Client: A tyrosine on one of the target's helices is ringed by binder side chains. The target is a PadR family transcriptional regulator from Eubacteriales, possibly a single domain of it: MGNKSYFFSGITDILILAILCKHDSYVYEIVKFIKENSNGCLSISQNTVYAVTYKLVNEGKISEYSKLVGKKRTRIYYHIEDDGKKYYKNLLDSFQDAYNGVESILKVLKKRDVNESTCL

The binder is a nanobody, and it starts as: QVQLVESGGGPVEAGGSLRLSCAASGRTDGIYNMAWFRQAPGKEREFLSVLYLKTGRASIADSVKGRFTMSRDPAKITVYLQMNGLKPEDTAVYYCAAREYDPRRGRSSRSGGLDWGQGTQVTVSS

Co-folded model of the target and the binder:
């Protein structure tokens, strides 16, 4: 029963798909983008990104291709498919609903604390 | 059509090692990557590793990093999963998979389908 792991899995899907909605990308670029633009709060390993992209390709949400970079280097790129865009939109909406629900609950609890001045 | 045959499974004592092999045959020139999965009884199939044949780049799931390593035979379409420090939790059927390149699209197929082997049982006793 890993409650923390499946929560991060859903967030990882959202972030990878969001990046691919803007442009095709590769694992190192995705890892770097997430770390730099989350102020280091989200540190997702290359191995995790490979695992998630492999799953998303298998589900038909994204596709993969090789691209020659320079003269001799080949790099694996990912491209978001139409099903992936639909999936991304649904995931993002669900995440936002969950966030709003949590925030609503916390606001109710904060109001009770203001009158008591206790947080024990 | 691609045929995948796993071998190297079997019983092993905790702390021991096994090397799984997956040999691909048939129309292998279209294979883009090969991967290892496992499925323990009552659990969902778990991704373990992938190796991209054109680049040689491989990845291993964090849950088995440091214990499992994926490699290939440079002369043929055969991949290996080296498993060290085996634990009873590693007991599962281990599957090899291959993803084919779709030349019409210049990338993996829209369905994302995989060719699967029949699996090999690994049983780790305490």
């Amino acid at each position: 029963m890993g409650n923390k792991s499946y929560f991060f899995s859903g967030i990882t899907d959202i972030l990878i798909l969001a990046i691919l909605c803007k442009h095709d990308s590769y694992v190192y670029e995705i890892v770097k983008f997430i770390k730099e633009n989350s102020n280091g709060c989200l540190s997702i390993s290359q191995n995790t990104v490979y695992a998630v992209t492999y799953k998303l390709v298998n589900e038909g949400k994204i596709s993969e291709y090789s691209k020659l970079v320079g003269k001799k280097r080949t790099r694996i790129y990912y491209h978001i498919e139409d099903d992936g865009k639909k999936y991304y939109k649904n995931l993002l909406d669900s995440f936002q609903d969950a966030y709003n629900g949590v925030e609503s609950i916390l606001k109710v609890l904060k109001k009770r604390d203001v009158n008591e001045s206790t947080c024990l | 059509q691609v045929q995948l045959v796993e071998s190297g499974g079997g019983p092993v004592e905790a702390g021991g090692s096994l090397r799984l092999s997956c040999a691909a045959s048939g129309r292998t020139d279209g294979i883009y990557n090969m991967a290892w999965f496992r499925q323990a009884p009552g659990k969902e199939r778990e991704f373990l590793s992938v190796l991209y044949l054109k680049t040689g780049r491989a990845s291993i799931a964090d849950s088995v990093k440091g214990r499992f390593t994926m490699s290939r035979d440079p002369a043929k379409i055969t991949v290996y999963l080296q498993m060290n420090g085996l634990k009873p939790e590693d007991t599962a059927v281990y599957y090899c998979a291959a993803r084919e390149y779709d030349p019409r699209r210049g990338r993996s197929s829209r369905s994302g389908g995989l060719d699967w082997g029949q699996g090999t049982q690994v049983t780790v006793s305490s």

What surrounds that tyrosine?

Consultant: Numbering each chain sequentially, without an antibody scheme, it is the target's Tyr54, and the binder's Asn33, Ala35, Phe37, Phe47, Val50, Arg99 and Leu114 all meet it. The structures here are models, so every effect on binding is a prediction too. The best design so far serves as the parent of each variant.

Client: The binder's Arg99, in CDR3, lies against the target's Tyr54 and Val57, hydrogen-bonds to the Tyr54 backbone and forms a salt bridge with Glu64. Does binding survive R99K intact?

Consultant: No, it is predicted to weaken sharply, and the variant has no reliable placement. Lysine keeps the charge, so arginine's reach and flat, hydrogen-bonding tip probably matter too.

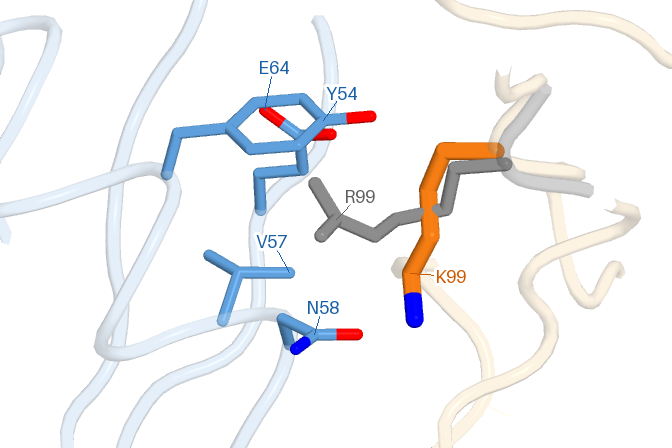
R99K near the target's Tyr54, Val57 and Glu64, with the old side chain gray, the new one orange and target residues blue. Only one of the repeated predictions is pictured each time, with dashes for its possible hydrogen bonds; the text counts only contacts that most of the models share.

Client: Also in CDR3, Arg105 pairs with the target's Glu81. Should I expect R105L to leave binding intact, or change it?

Consultant: Expect a change, much for the worse. No dependable complex emerges. Leucine cannot form a salt bridge, which may matter in this parent.

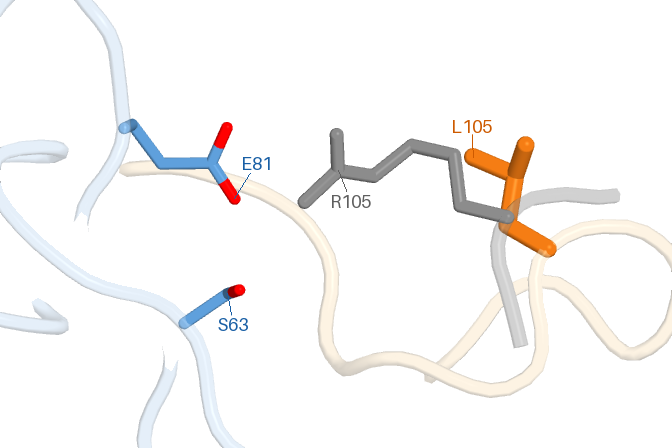
R105L beside the target's Ser63 and Glu81.

Client: Leu114 of CDR3 rests against the target's Tyr54 and Asn58. Is binding lower or higher after L114I?

Consultant: Lower, by prediction. Isoleucine keeps Asn58 but loses Tyr54, and the binder's Asn33 also stops leaning on that ring. Branching next to the backbone may fit poorly here.

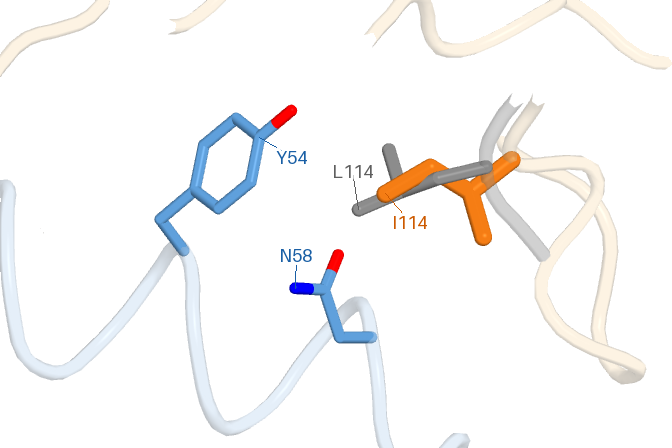
L114I beside the target's Tyr54 and Asn58.

Client: In the same loop, Gly106 grazes the target's Tyr65, and Ser111 brushes its Asn58 and Gly60. If the binder carried G106M/S111W, would binding get stronger?

Consultant: No, it is predicted to weaken greatly, leaving the placement uncertain. The added bulk could crowd or reshape the loop, and either swap might be responsible.

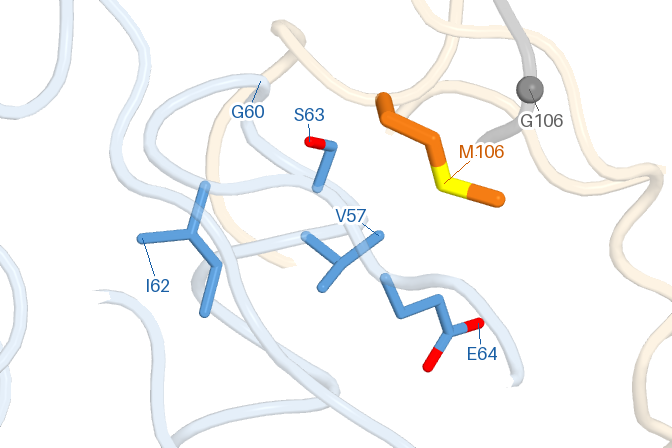
G106M laid onto the parent's pose, near the target's Val57, Gly60 and Glu64.

Client: S111I/L114M changes that lightly engaged serine and the leucine against the target's Tyr54. Does binding survive it intact?

Consultant: No, computed binding falls steeply, without a trustworthy arrangement to inspect. Both new residues are hydrophobic, so greasiness alone seems insufficient here. Their effects cannot be separated.

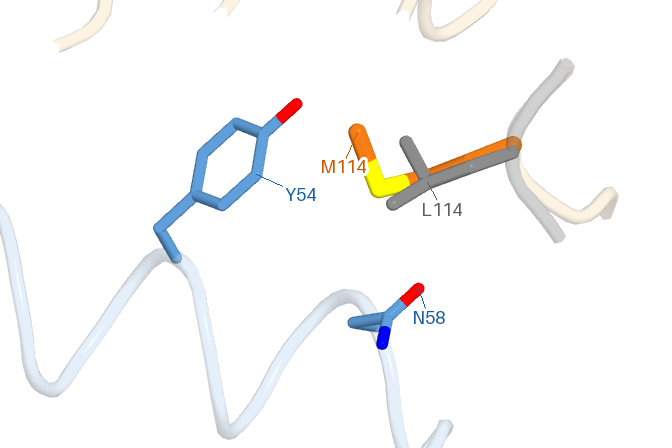
L114M laid onto the parent's pose, beside the target's Tyr54 and Asn58.

Client: R99Q replaces the arginine spanning the target's Tyr54, Val57 and Glu64. Should I expect binding to hold or change?

Consultant: Expect it to become far worse, with no settled docking. Glutamine can hydrogen-bond, but it is shorter and neutral, and probably cannot stand in for arginine at Glu64.

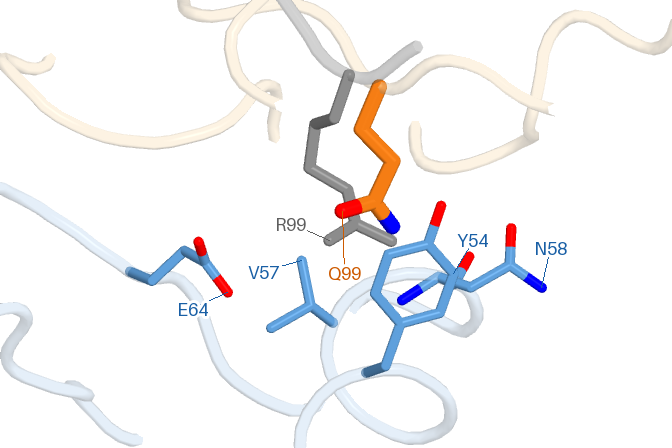
R99Q among the target's Tyr54, Val57, Asn58 and Glu64.

Client: S59T/R99F alters that arginine and CDR2's Ser59, which hydrogen-bonds to the target's Asn47 and touches Tyr50. Is binding lower or higher?

Consultant: Much lower in the prediction, and the binder finds no convincing position. Losing arginine could suffice, given the other swaps there, so this says little about threonine.

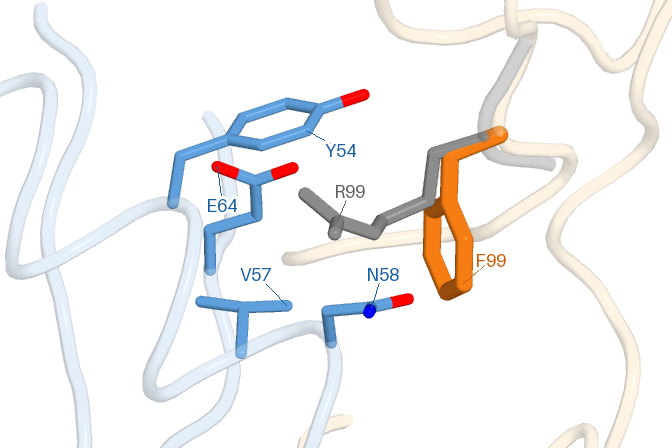
R99F laid onto the parent's pose, near the target's Tyr54, Val57 and Glu64.

Client: Tyr32 of CDR1 lies along the target's Glu64, Tyr65 and Ser66, hydrogen-bonding to the backbone of Tyr65 and Ser66. Would Y32V make binding stronger?

Consultant: Yes, it is predicted to get stronger, and this becomes the parent. Valine touches only Glu64. The binder's Ser59 gains a hydrogen bond to the target's Asn47 backbone, while its Asn33 loses one to Tyr54 and its Asp62 releases Ser45 and Thr48. Perhaps a smaller residue lets the binder settle differently, but the contacts alone don't explain the gain.

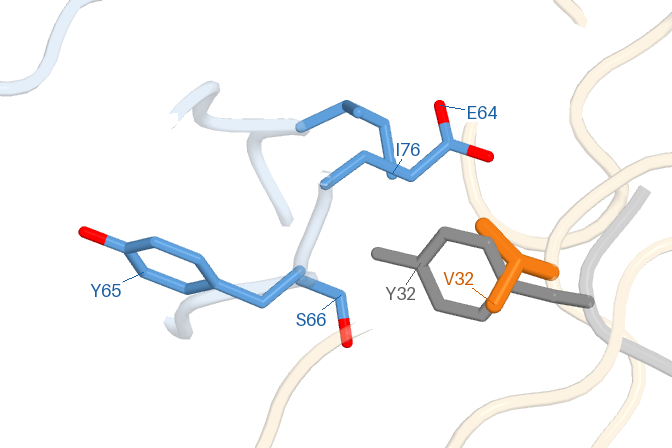
Y32V beside the target's Glu64, Tyr65, Ser66 and Ile76.

Client: CDR2's Lys54 skims the target's Ser66 and Thr74, while CDR3's Ser108 hydrogen-bonds to the Glu64 backbone through both backbone and side chain. Does binding survive K54E/S108A intact?

Consultant: No, modelled binding drops heavily. The new glutamate hydrogen-bonds to Ser66 and touches Thr74. Alanine rests against Glu64 and keeps the backbone pairing, but lacks the hydroxyl's bond. The binder's Arg110 also loses its salt bridge to the target's Glu81. These losses may contribute, though neither swap is isolated.

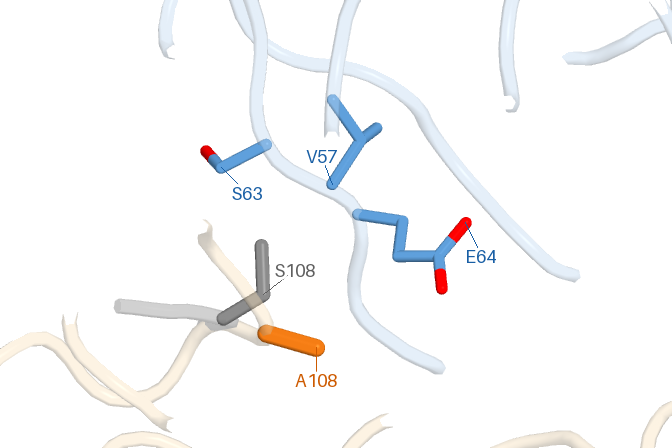
S108A near the target's Val57, Ser63 and Glu64.

Client: Arg57, in CDR2, hydrogen-bonds to the target's Gln46 in this parent. Should I expect R57G to leave binding intact, or change it?

Consultant: Expect a change for the better, so the swap joins Y32V in the parent. Glycine only grazes the target's Tyr50, but the binder's Ser59 now nestles against Asn47 and Ala51, even as some packing elsewhere goes. Removing the side chain may let CDR2 sit closer to the helix.

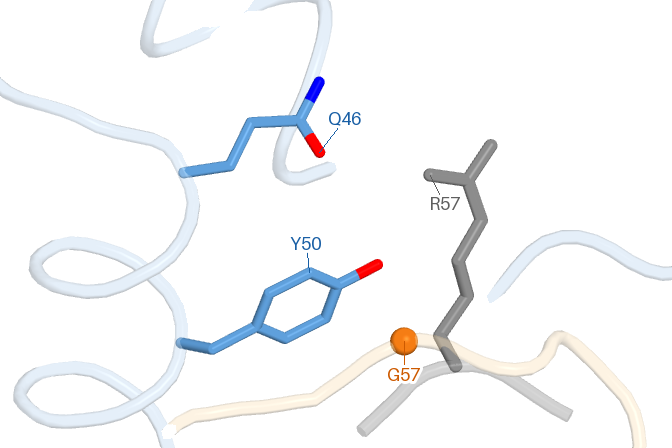
R57G beside the target's Gln46 and Tyr50.

Client: CDR2's Tyr52 sits among the target's Tyr50, Glu64 and Ile76, hydrogen-bonding to Glu64 and Tyr78. Is binding lower or higher after Y52W?

Consultant: Far lower, as modelled. Tryptophan still meets Tyr50 and Ile76 and bonds to Glu64, but loses the Glu64 packing and the Tyr78 bond. The binder's Ser59 loses its snug fit against Asn47 and Ala51. The larger ring probably shifts CDR2.

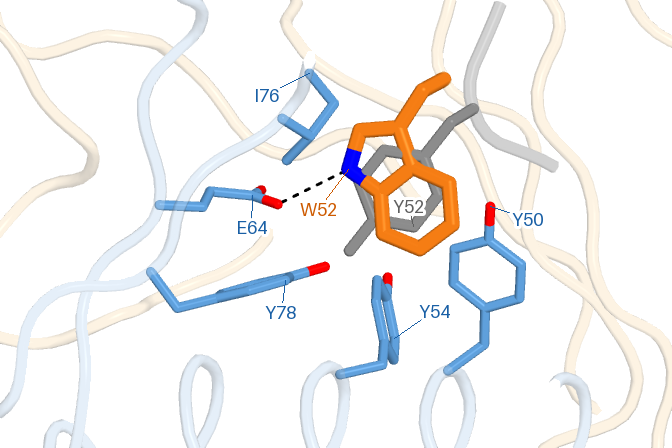
Y52W among the target's Tyr50, Glu64, Ile76 and Tyr78.

Client: CDR1's Asn33 touches the target's Tyr54 and hydrogen-bonds to Glu64, while the binder's Lys54 now has no lasting contact. Would N33S/K54E make binding stronger?

Consultant: Yes, the prediction is stronger, and both swaps enter the parent. Serine hardly reaches the target's Tyr54, but the binder's Arg99 regains packing there that it lost with R57G. Glutamate lies against the target's Thr74 and hydrogen-bonds to it. Acid may suit that lysine- and arginine-rich stretch, yet K54E was also in a losing pair, so the credit stays with the combination.

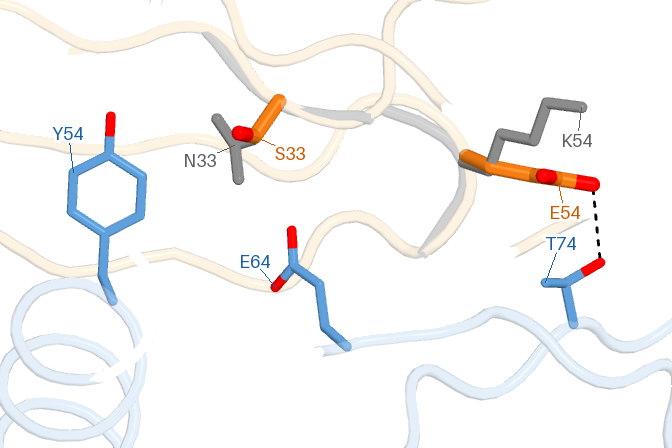
N33S/K54E near the target's Tyr54, Glu64 and Thr74.

Client: The binder's Gly57 just brushes the target's Tyr50. Does binding survive G57L intact?

Consultant: No, it is predicted to weaken severely, with no credible complex. Since glycine also beats arginine, this spot probably needs clearance or backbone flexibility.

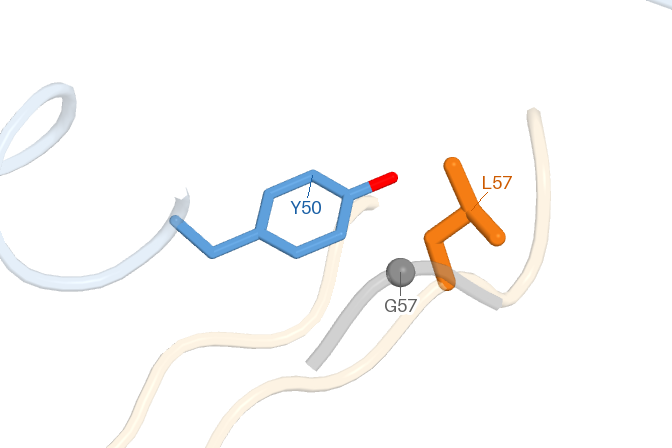
G57L beside the target's Tyr50.

Client: In CDR1, Asp29 has no persistent contact, and Val32 now lightly touches the target's Glu64 and Ile76. Should I expect D29F/V32F to leave binding intact, or change it?

Consultant: Expect a change for the worse. Phe29 stays unengaged, while Phe32 presses against the target's Glu64, Tyr65 and Ile76. The binder's Tyr52 loses its packing with Glu64, and its Glu54 trades Thr74 for Ser66 as a hydrogen-bond partner. A ring at 32 may crowd its neighbors, consistent with valine beating tyrosine, though D29F could contribute.

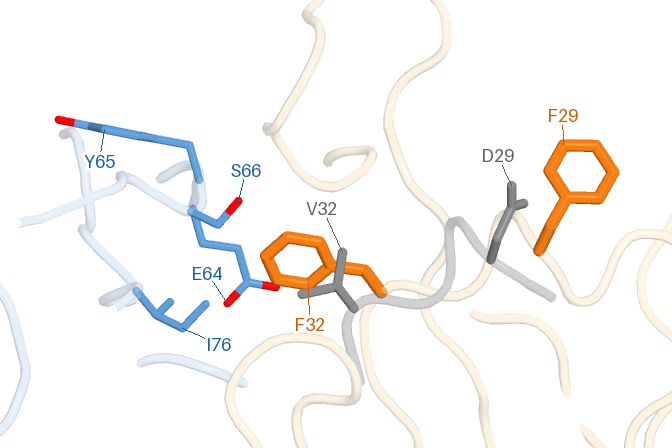
D29F/V32F with the target's Glu64, Tyr65, Ser66 and Ile76.

Client: In this parent, the binder's Arg105 has no regular partner, and Leu114 only skims the target's Tyr54 and Asn58. Is binding lower or higher after R105H/L114T?

Consultant: Much lower, by prediction. Histidine finds no partner either, and threonine hydrogen-bonds to Asn58. The contacts don't account for so large a drop.

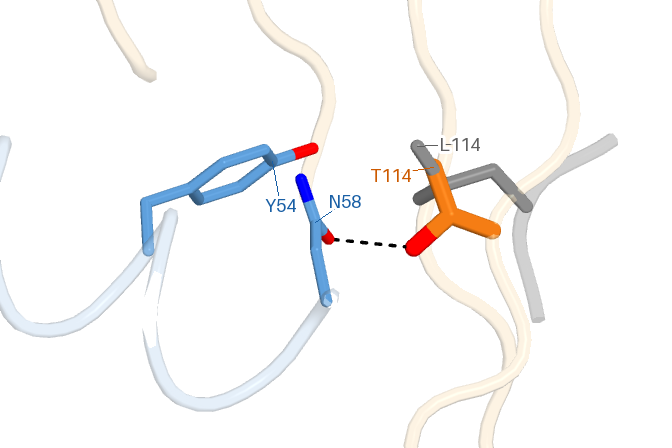
L114T beside the target's Tyr54 and Asn58.

Client: With Leu114 so lightly against the target's Tyr54 and Asn58, would L114I strengthen this parent's binding?

Consultant: No, predicted binding weakens greatly, and the placement becomes unreliable. Isoleucine loses in both backgrounds, suggesting that leucine's shape matters even where its target contact is faint, perhaps by supporting CDR3.

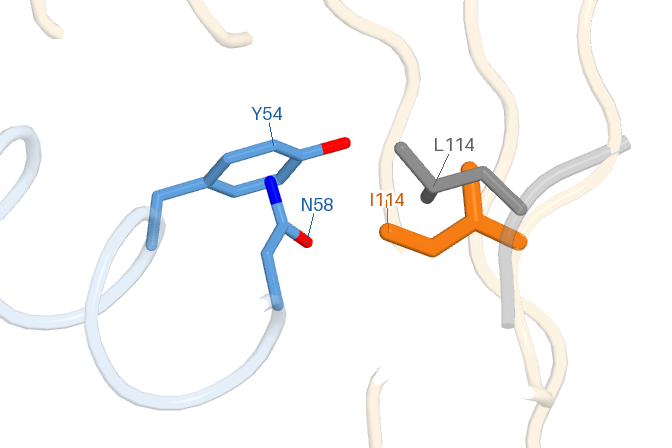
L114I near the target's Tyr54 and Asn58.

Client: Which design comes out best?

Consultant: The one carrying Y32V/N33S/K54E/R57G, with a confidently modelled interface and far better predicted binding than the start: QVQLVESGGGPVEAGGSLRLSCAASGRTDGIVSMAWFRQAPGKEREFLSVLYLETGGASIADSVKGRFTMSRDPAKITVYLQMNGLKPEDTAVYYCAAREYDPRRGRSSRSGGLDWGQGTQVTVSS

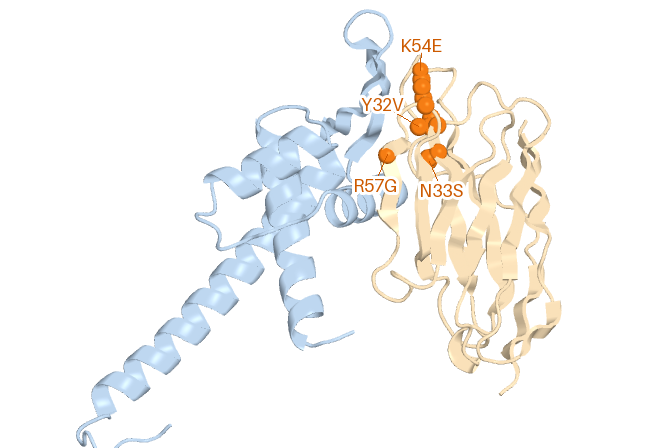
The whole final complex, target pale blue and binder pale orange, with side chains that differ from the start as orange spheres.

Client: What does this target want from a binder?

Consultant: The predictions favor enclosing the target's Tyr54 with nonpolar side chains, here the binder's Ala35, Phe37, Phe47 and Val50, plus an arginine at 99 that also reaches Val57, Asn58 and Glu64. They favor tyrosine at binder position 52, against the target's Tyr50, Glu64 and Ile76. In the best model, the binder's Ser59 and Ile60 backbone hydrogen-bond to Asn47, its Glu54 and Thr55 meet Thr74, and its Tyr101, Arg107 and Ser109 supply hydrogen bonds along the strand at Ser66 and Glu64.

On the binder, they also favor valine at 32, glycine at 57, and Ser33 together with Glu54. They argue against replacing Arg99 or Leu114, enlarging Tyr52, or adding bulk at 32 or 57. Arg105 and the small residues at 106, 108 and 111 are safest kept, though most of that evidence comes from paired swaps.